# Antibody Fv binding to a lactococcin 972 family bacteriocin

Target, a lactococcin 972 family bacteriocin from Mycetocola: MQYPAEGGFWQYGFKNAAIRSYYTVNRVHGSTVVLNGSETVRSVDTAPQKKSVAEKPALNYWGNDDAYYYRVL

Starting Fv, with VH and VL each numbered sequentially: VH: EVKLEESGAELVRPGASVTLSCAASGYFAFYGSMHWVKQPPVGGLEWIGTLNLYNGKTAYNQNFKGRATLTADKSSSTAYMELRSLTSEDSAVYYCTRGVVLFFPDSVTIVLDYWGQGTSVTVSS VL: DIQMTQSPSSLSASLGGKVTITCQSSQDISNRLGWYQHKPGKGPRLLIHYASNLEPDIPSRFSGSGSGRDYSFSISNLEPEDTATYYCLQDRKLPFTFGAGTKLELK

This is the structural model for those sequences.
């Protein structure tokens, strides 16, 4: 899921004890992670060609219910 | 913080048209899509249609197709809904709301994240 | 059109209690459902997206669950400000459709 149909480059997943969603595209955009349905970290709305960042520290990863997404405005 | 400010109350006669406005303010406020929702005096909410603020494409609820027109003016960050051939059934509060598409790996959803305060339209003879 | 059957139409509940509201769609909506709170004189407020994900700054006493055609929304530890009308909204297919709403009153 690194090259969305909406364009740009999206990296997401668990790495280094955090869930992460990073997006770069030539439109106003953002990215989000949700830990266990209730702990939502939403990036600020981000200018074209800048990387949006959403990160949440997470422990005991395989027991978590993680969601990752991006938005294009 | 995104804010949507709607135009003031309208009193109109049957058969007339009305144009409602929705002015967006705040950081990247006039992006995504603009949706309009009807709340009649009795009953719940009814989705009217959407205007994509990036590409200008529209979609309408069949109940309003042919009578509703959604437009936008980027220079003033204002969206408009024209509703024509009004009847008493159109007496309602009308909301504008910003839509944002959320893209998941295998799915999408659309959220209506900011709402105007509503515009009351009363159609009476 | 996808019909959303929301129940109950109204509720009366005590402070500190718990309520549950349901929405059933006429066909699978694959979690493409949001929950909205509506108070008189204001625009609706998005609480939950994608069936179960809380919006930022929404207290965890609000929750959503479900899949397919059957969805639930719960408020625990009820507070006076929870008095409102609550709606589900499906975005799986156009036209987007709301449930009929549930009016919650605290006693």
């Amino acid at each position: 899921m690194q090259y969305p149909a909406e364009g740009g480059f999206w990296q997401y997943g668990f790495k280094n004890a955090a869930i992460r969603s990073y997006y770069t595209v030539n439109r106003v955009h953002g990215s989000t992670v949700v830990l266990n349905g209730s702990e939502t970290v939403r990036s600020v709305d981000t200018a074209p060609q800048k990387k949006s960042v959403a990160e949440k520290p997470a422990l005991n990863y395989w027991g978590n219910d993680d969601a990752y997404y991006y938005r294009v405005l | 913080e995104v804010k949507l400010e709607e135009s003031g109350a309208e009193l109109v006669r049957p058969g007339a048209s009305v144009t409602l406005s929705c002015a967006a303010s705040g950081y990247f406020a006039f992006y995504g899509s603009m949706h309009w929702v009807k709340q009649p005096p009795v009953g719940g909410l009814e989705w009217i249609g959407t205007l994509n603020l990036y590409n200008g494409k529209t979609a309408y609820n069949q109940n309003f197709k042919g009578r509703a027109t959604l437009t936008a003016d980027k220079s003033s960050s204002t969206a408009y809904m024209e509703l024509r051939s009004l009847t008493s059934e159109d007496s309602a509060v009308y909301y504008c709301t910003r839509g944002v598409v959320l893209f998941f790996p295998d799915s999408v959803t659309i959220v209506l994240d900011y709402w105007g305060q509503g515009t009351s339209v009363t159609v009476s003879s | 059109d996808i019909q959303m059957t929301q129940s109950p139409s109204s509720l009366s509940a005590s402070l500190g209690g718990k309520v549950t509201i349901t929405c059933q769609s006429s066909q699978d909506i694959s979690n493409r459902l949001g929950w909205y709170q509506h108070k008189p004189g204001k625009g609706p407020r998005l609480l939950i997206h994608y069936a179960s994900n809380l919006e930022p700054d929404i207290p965890s006493r609000f929750s959503g669950s479900g899949s397919g055609r059957d969805y639930s929304f719960s408020i625990s530890n009820l507070e006076p400000e929870d008095t409102a009308t609550y709606y589900c909204l499906q975005d799986r297919k156009l036209p987007f459709t709301f449930g009929a709403g549930t009016k919650l009153e605290l006693k």

All structures and binding outcomes here are computed, and none has been checked by experiment.

## CDR-H2, CDR-L2 and CDR-H3

Candidate 1 is VH N52D/VL L54F. VH Asn52 has no stable target contact, while VL Leu54 lies against target Ser38 and hydrogen-bonds through its backbone to Gly37 and Thr40. The pair tightens the predicted grip and becomes the baseline. Asp52 also lacks a stable contact, whereas Phe54 keeps the old interactions and adds packing on Gly37. The larger ring may explain the gain, but neither mutation is tested alone.

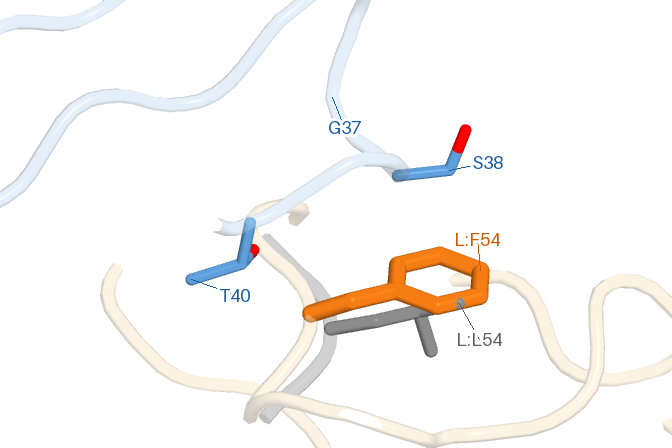
VL L54F, with the old side chain in gray, the new one in orange, and target Gly37, Ser38 and Thr40 in blue. Each close-up shows one of several predicted models, with close polar atoms joined by dashes; the text goes by what most predictions agree on, which may be fewer bonds.

Candidate 2 is VH F103L in CDR-H3. Phe103 rests on target Glu6 and Tyr70 and shares a backbone hydrogen bond with Tyr70. Modelled binding strength shrinks sharply. Leucine keeps these contacts, but VL Asn53 leaves target Val34 and VL Phe54 loses its bond to Gly37. A flat ring probably fits here better than a branched chain.

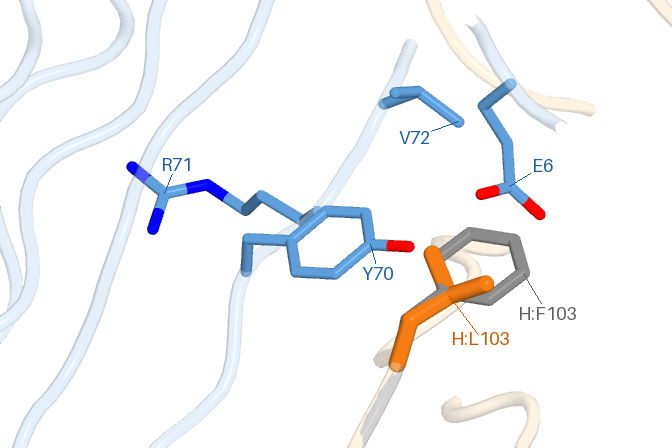
VH F103L beside target Glu6, Tyr70, Arg71 and Val72.

Candidate 3, VH L102R, replaces a leucine that leans on target Tyr69. The mutation seems to hurt predicted binding badly. No reliable bound arrangement emerges, though a positive charge may be unwelcome near target Arg42 and Arg71.

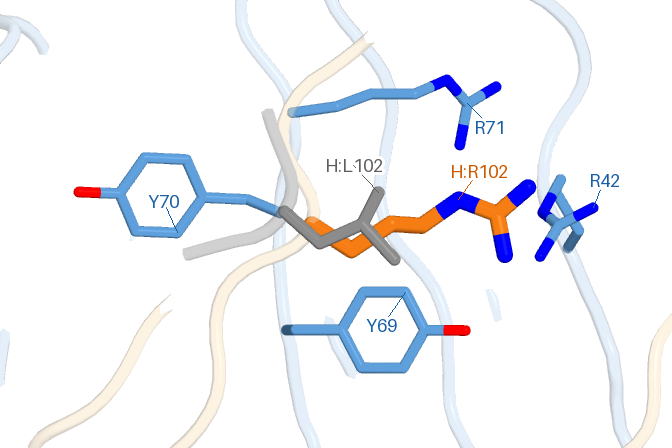
VH L102R overlaid on the baseline pose, with target Arg42, Tyr69, Tyr70 and Arg71.

Candidate 4 is VH Y54N/VL P56H. VH Tyr54 contacts target Arg27, and VL Pro56 sits against target Thr40 and Arg42. The prediction flags a possible affinity loss. Asn54 only grazes Arg27, and His56 retains just Arg42. Three further CDR-L2 interactions disappear, including the salt bridge from VL Glu55 to Arg42. Reduced packing at either site could be responsible.

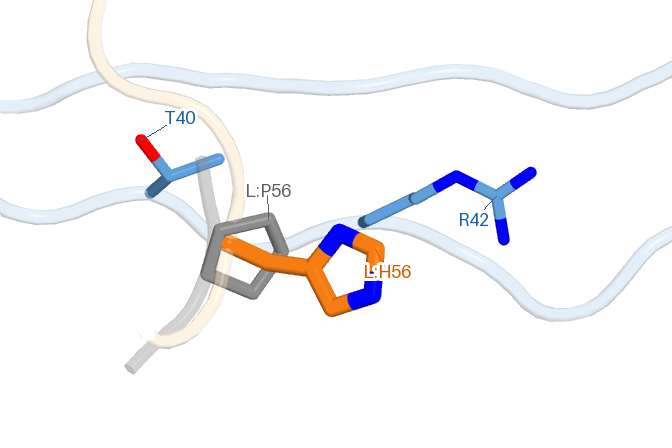
VL P56H beside target Thr40 and Arg42.

Candidate 5, VH F103Y, adds a hydroxyl to the ring touching target Glu6 and Tyr70. The computed verdict is stabilizing for binding, and Tyr103 joins the baseline. It preserves the packing and backbone bond and also reaches target Val72, which may contribute.

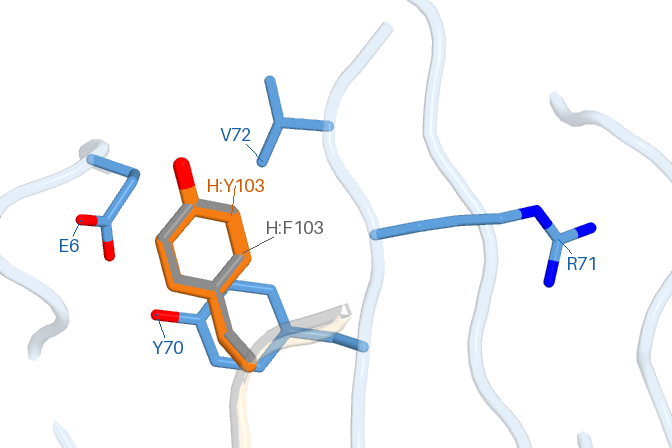
VH F103Y beside target Glu6, Tyr70, Arg71 and Val72.

Candidate 6, VL P56R, replaces the proline on target Thr40 and Arg42. The predicted grip loosens. Arg56 gives up Thr40, the VL Glu55 salt bridge breaks, and both Arg56 and VH Arg98 lie near Arg42. As with histidine, losing proline's compact fit may matter, here compounded by charge repulsion.

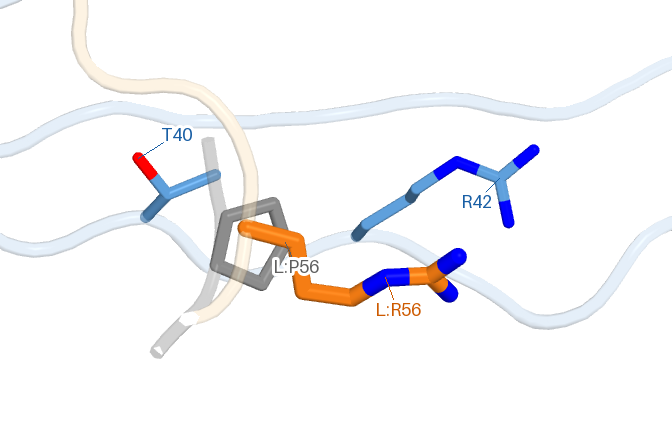
VL P56R beside target Thr40 and Arg42.

Candidate 7 is VL N53L in CDR-L2, where Asn53 now only brushes target Val34, Gly37, Ala67 and Tyr69. Predicted binding strength grows, and the mutation is carried forward. Leu53 settles against Ala67, suggesting that this largely nonpolar patch prefers a hydrocarbon to an amide.

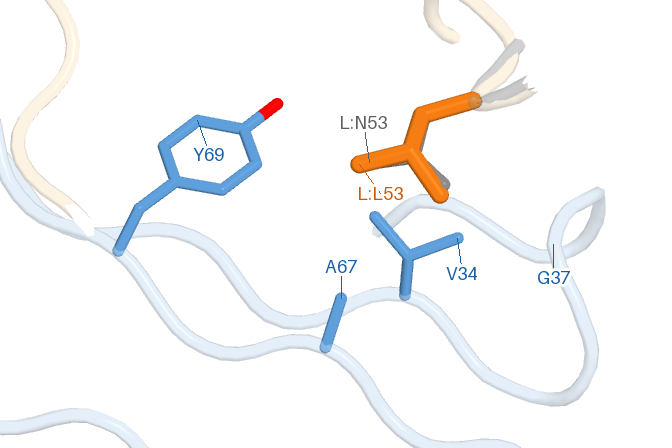
VL N53L among target Val34, Gly37, Ala67 and Tyr69.

## VH loops along the target's C-terminal strand

Candidate 8, VH Y103D/F104K, puts charges in place of two rings: Tyr103 on target Glu6 and Tyr70, and Phe104 on target Tyr69. The pair seems to hurt modelled binding severely. The Fv cannot be placed with confidence, plausibly because aromatic packing is lost and Asp103 would face the acidic Glu6.

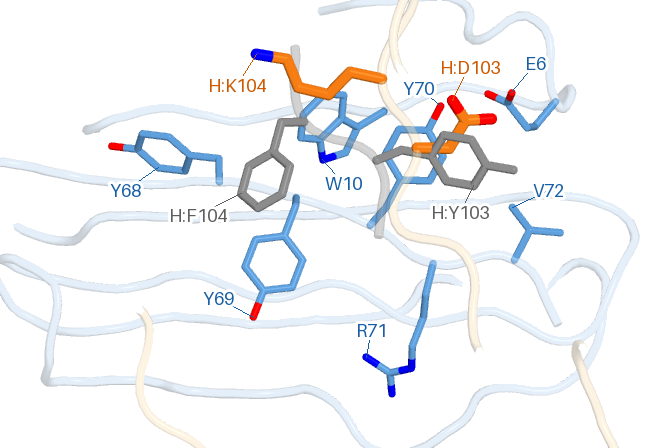
VH Y103D/F104K overlaid on the baseline pose, with target residues including Glu6, Tyr69 and Tyr70.

Candidate 9, VH Y103H/F104V, swaps the same rings on target Glu6, Tyr70 and Tyr69 for smaller side chains. The prediction flags a possible large affinity loss. Again no dependable pose results, which suggests that a small polar ring and a short hydrophobe together cannot cover this surface.

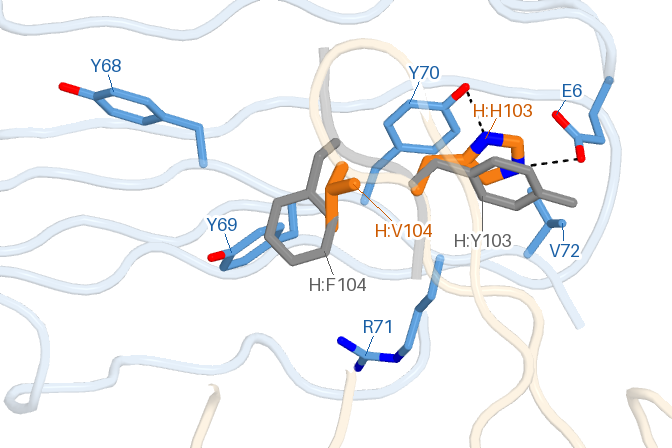
VH Y103H/F104V near target Glu6 and Tyr68 through Val72.

Candidate 10, VH Y103I, changes only the ring on target Glu6 and Tyr70. The computed verdict is destabilizing for binding. Isoleucine keeps both partners and the backbone bond, so the contacts alone do not explain the loss. Like leucine, it may lack the flat face this site prefers.

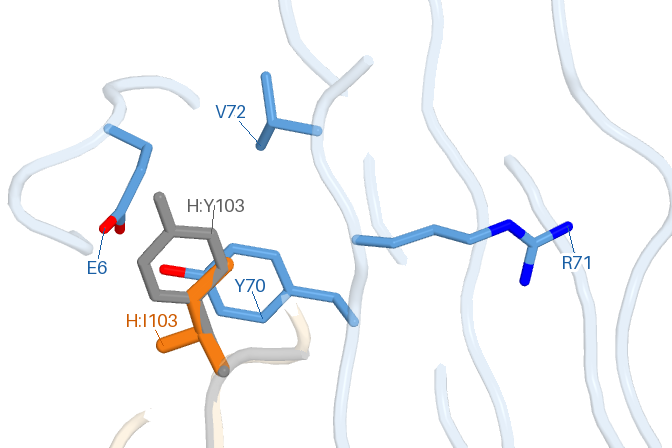
VH Y103I beside target Glu6, Tyr70, Arg71 and Val72.

Candidate 11 is VH G32P in CDR-H1, where Gly32 scarcely reaches target Leu73. The modelled grip loosens. Pro32 does pack against Leu73, but VH Tyr31 loses target Val28 and Leu73, and VH Arg98 loses a baseline salt bridge to target Asp45. Proline's restricted backbone probably reshapes the loop at its neighbours' expense.

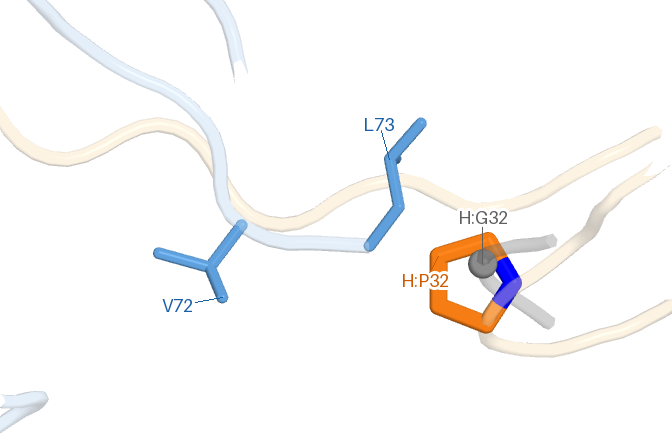
VH G32P beside target Val72 and Leu73.

Candidate 12, VH Y103F, takes the hydroxyl back off the ring on target Glu6 and Tyr70. Predicted binding strength persists at about the same level, and the baseline keeps tyrosine. Phenylalanine makes the same contacts, since Tyr103 no longer packs against Val72 in this baseline. The ring appears to matter most, with any benefit from the hydroxyl depending on context.

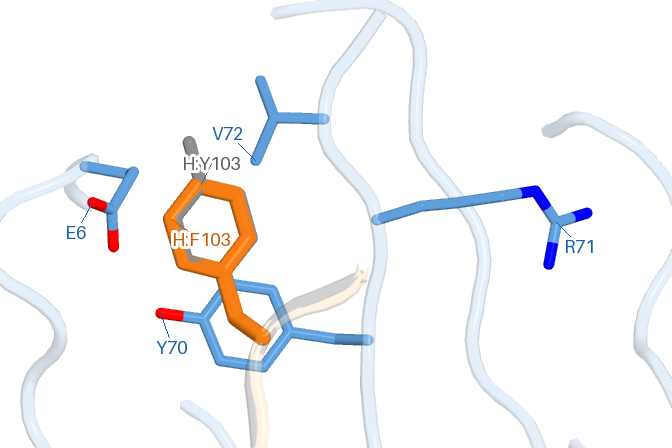
VH Y103F beside target Glu6, Tyr70, Arg71 and Val72.

## Target Tyr69, Tyr70 and the surrounding rim

Candidate 13 is VH F104N/VL L53S. Phe104 lies on target Tyr69 and Leu53 on target Ala67. The pair seems to hurt predicted binding greatly. Both new residues touch Tyr69, and Ser53 hydrogen-bonds to it while VL His49 ceases to. VH Val101 gains a backbone bond to target Val72. The new bonds apparently cannot repay the lost hydrophobic surface, though each mutation's share is unknown.

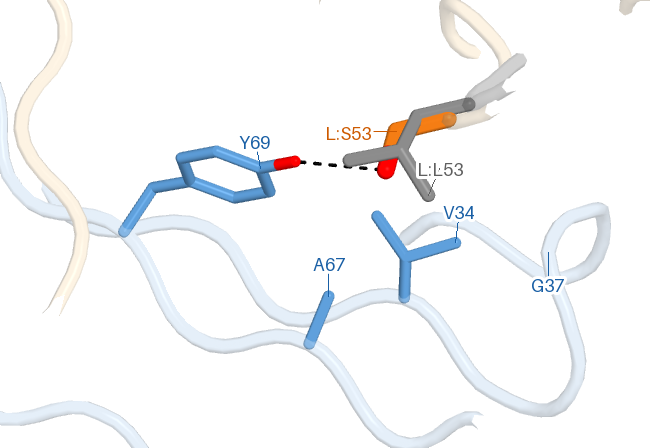
VL L53S among target Val34, Gly37, Ala67 and Tyr69.

Candidate 14, VH Y31D, replaces a CDR-H1 ring spanning target Val28 and Leu73. The prediction flags a possible affinity loss. Asp31 reaches only Leu73, and a short, charged side chain is probably a poor partner for two aliphatic residues.

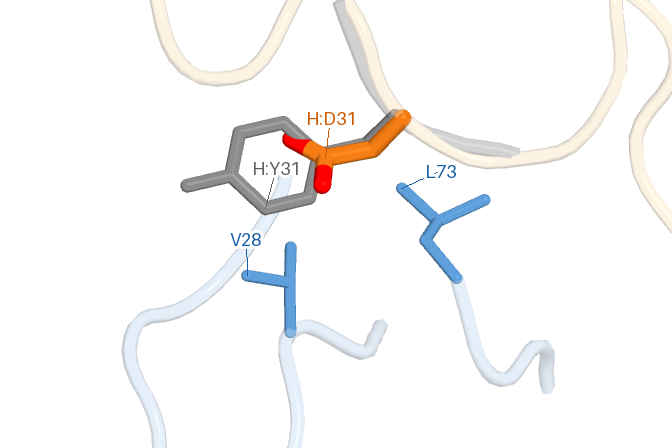
VH Y31D beside target Val28 and Leu73.

Candidate 15, VH F104I, exchanges the ring on target Tyr69 for a branched hydrophobe. The computed verdict is strongly destabilizing for binding. Ile104 still touches Tyr69, and VH Leu102 gains contact with target Arg71, so the contacts do not account for the drop. Aromatic shape may matter beyond simple hydrophobicity.

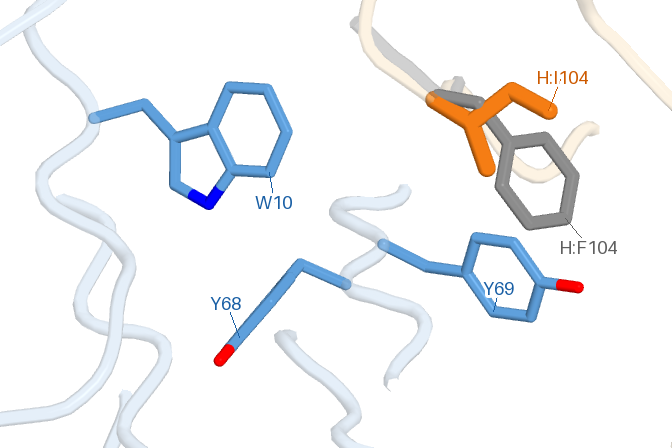
VH F104I beside target Trp10, Tyr68 and Tyr69.

Candidate 16, VH Y54N/Y103D, replaces one tyrosine on target Arg27 and another on target Glu6 and Tyr70. The predicted grip loosens drastically. With no trustworthy pose, the effects of removing the two rings cannot be separated here.

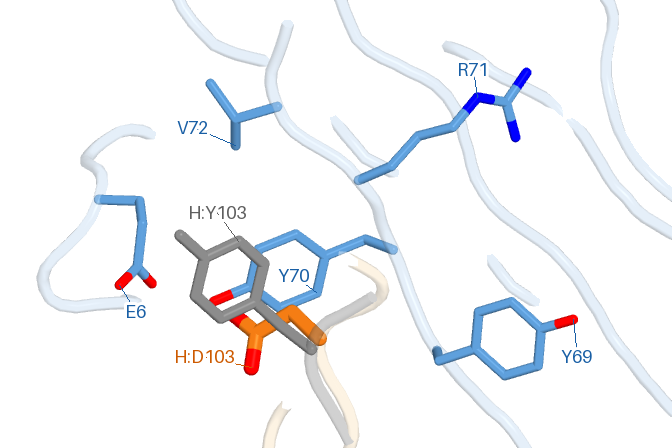
VH Y103D overlaid on the baseline pose, with target Glu6 and Tyr69 through Val72.

Candidate 17 is VH Y103D alone, at the contact with target Glu6 and Tyr70. Modelled binding strength shrinks sharply, again without a reliable pose. This mutation could therefore suffice to explain candidates 8 and 16, probably because it removes the ring and brings a negative charge near Glu6.

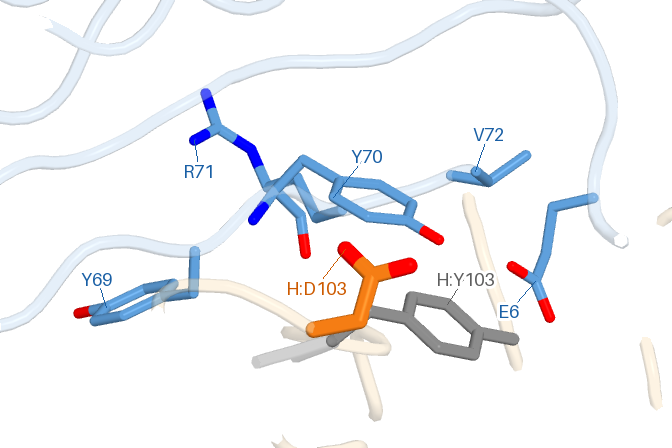
VH Y103D superimposed on the baseline pose, near target Glu6 and Tyr69 through Val72.

Candidate 18, VL E55I, replaces the CDR-L2 glutamate that forms a salt bridge with target Arg42. It seems not to matter for predicted binding, and the baseline keeps Glu55. Ile55 makes no lasting contact, while VH Arg98 loses target Asp45 and lies near Arg42. These salt bridges may contribute little overall, perhaps because water competes for the charges.

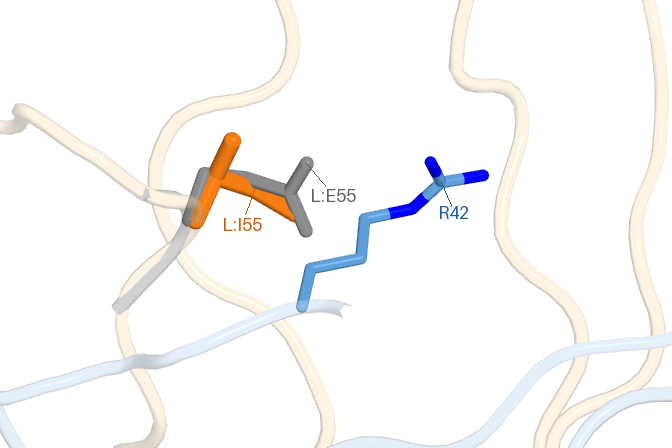
VL E55I beside target Arg42.

## The whole interface

The best design is candidate 7, which carries VH N52D/F103Y and VL N53L/L54F. It is predicted to bind far better than the starting Fv, with a confidently modelled interface.

Its sequence: VH: EVKLEESGAELVRPGASVTLSCAASGYFAFYGSMHWVKQPPVGGLEWIGTLDLYNGKTAYNQNFKGRATLTADKSSSTAYMELRSLTSEDSAVYYCTRGVVLYFPDSVTIVLDYWGQGTSVTVSS VL: DIQMTQSPSSLSASLGGKVTITCQSSQDISNRLGWYQHKPGKGPRLLIHYASLFEPDIPSRFSGSGSGRDYSFSISNLEPEDTATYYCLQDRKLPFTFGAGTKLELK

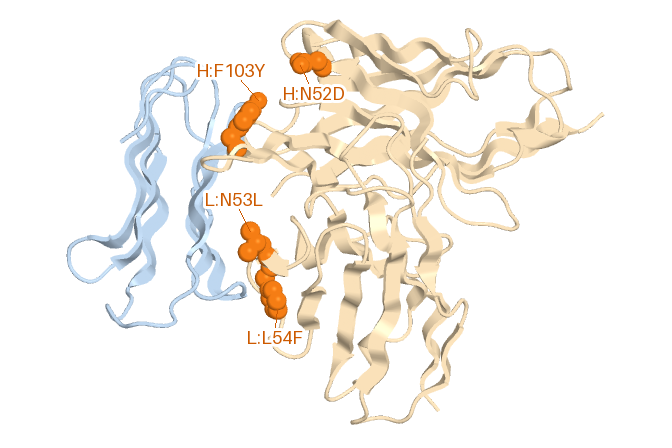
The final complex, with the target in pale blue, the Fv in pale orange and the side chains that differ from the start as orange spheres.

The predictions favor an interface centred on CDR-H3: leucine at VH 102 and phenylalanine at VH 104 against target Tyr69, and tyrosine or phenylalanine at VH 103 against target Glu6 and Tyr70. In CDR-L2, they favor a hydrophobe at VL 53 on target Ala67 and proline at VL 56 on target Thr40 and Arg42. In CDR-H1, they favor tyrosine at VH 31 across target Val28 and Leu73, followed by glycine. The rings at VL 54 and VH 54 are supported only by paired mutations, and VL Glu55 appears replaceable.

The predictions argue against charged residues at VH 31, 102 or 103, aliphatic substitutes for the rings at VH 103 and 104, proline at VH 32, and arginine at VL 56 beside target Arg42.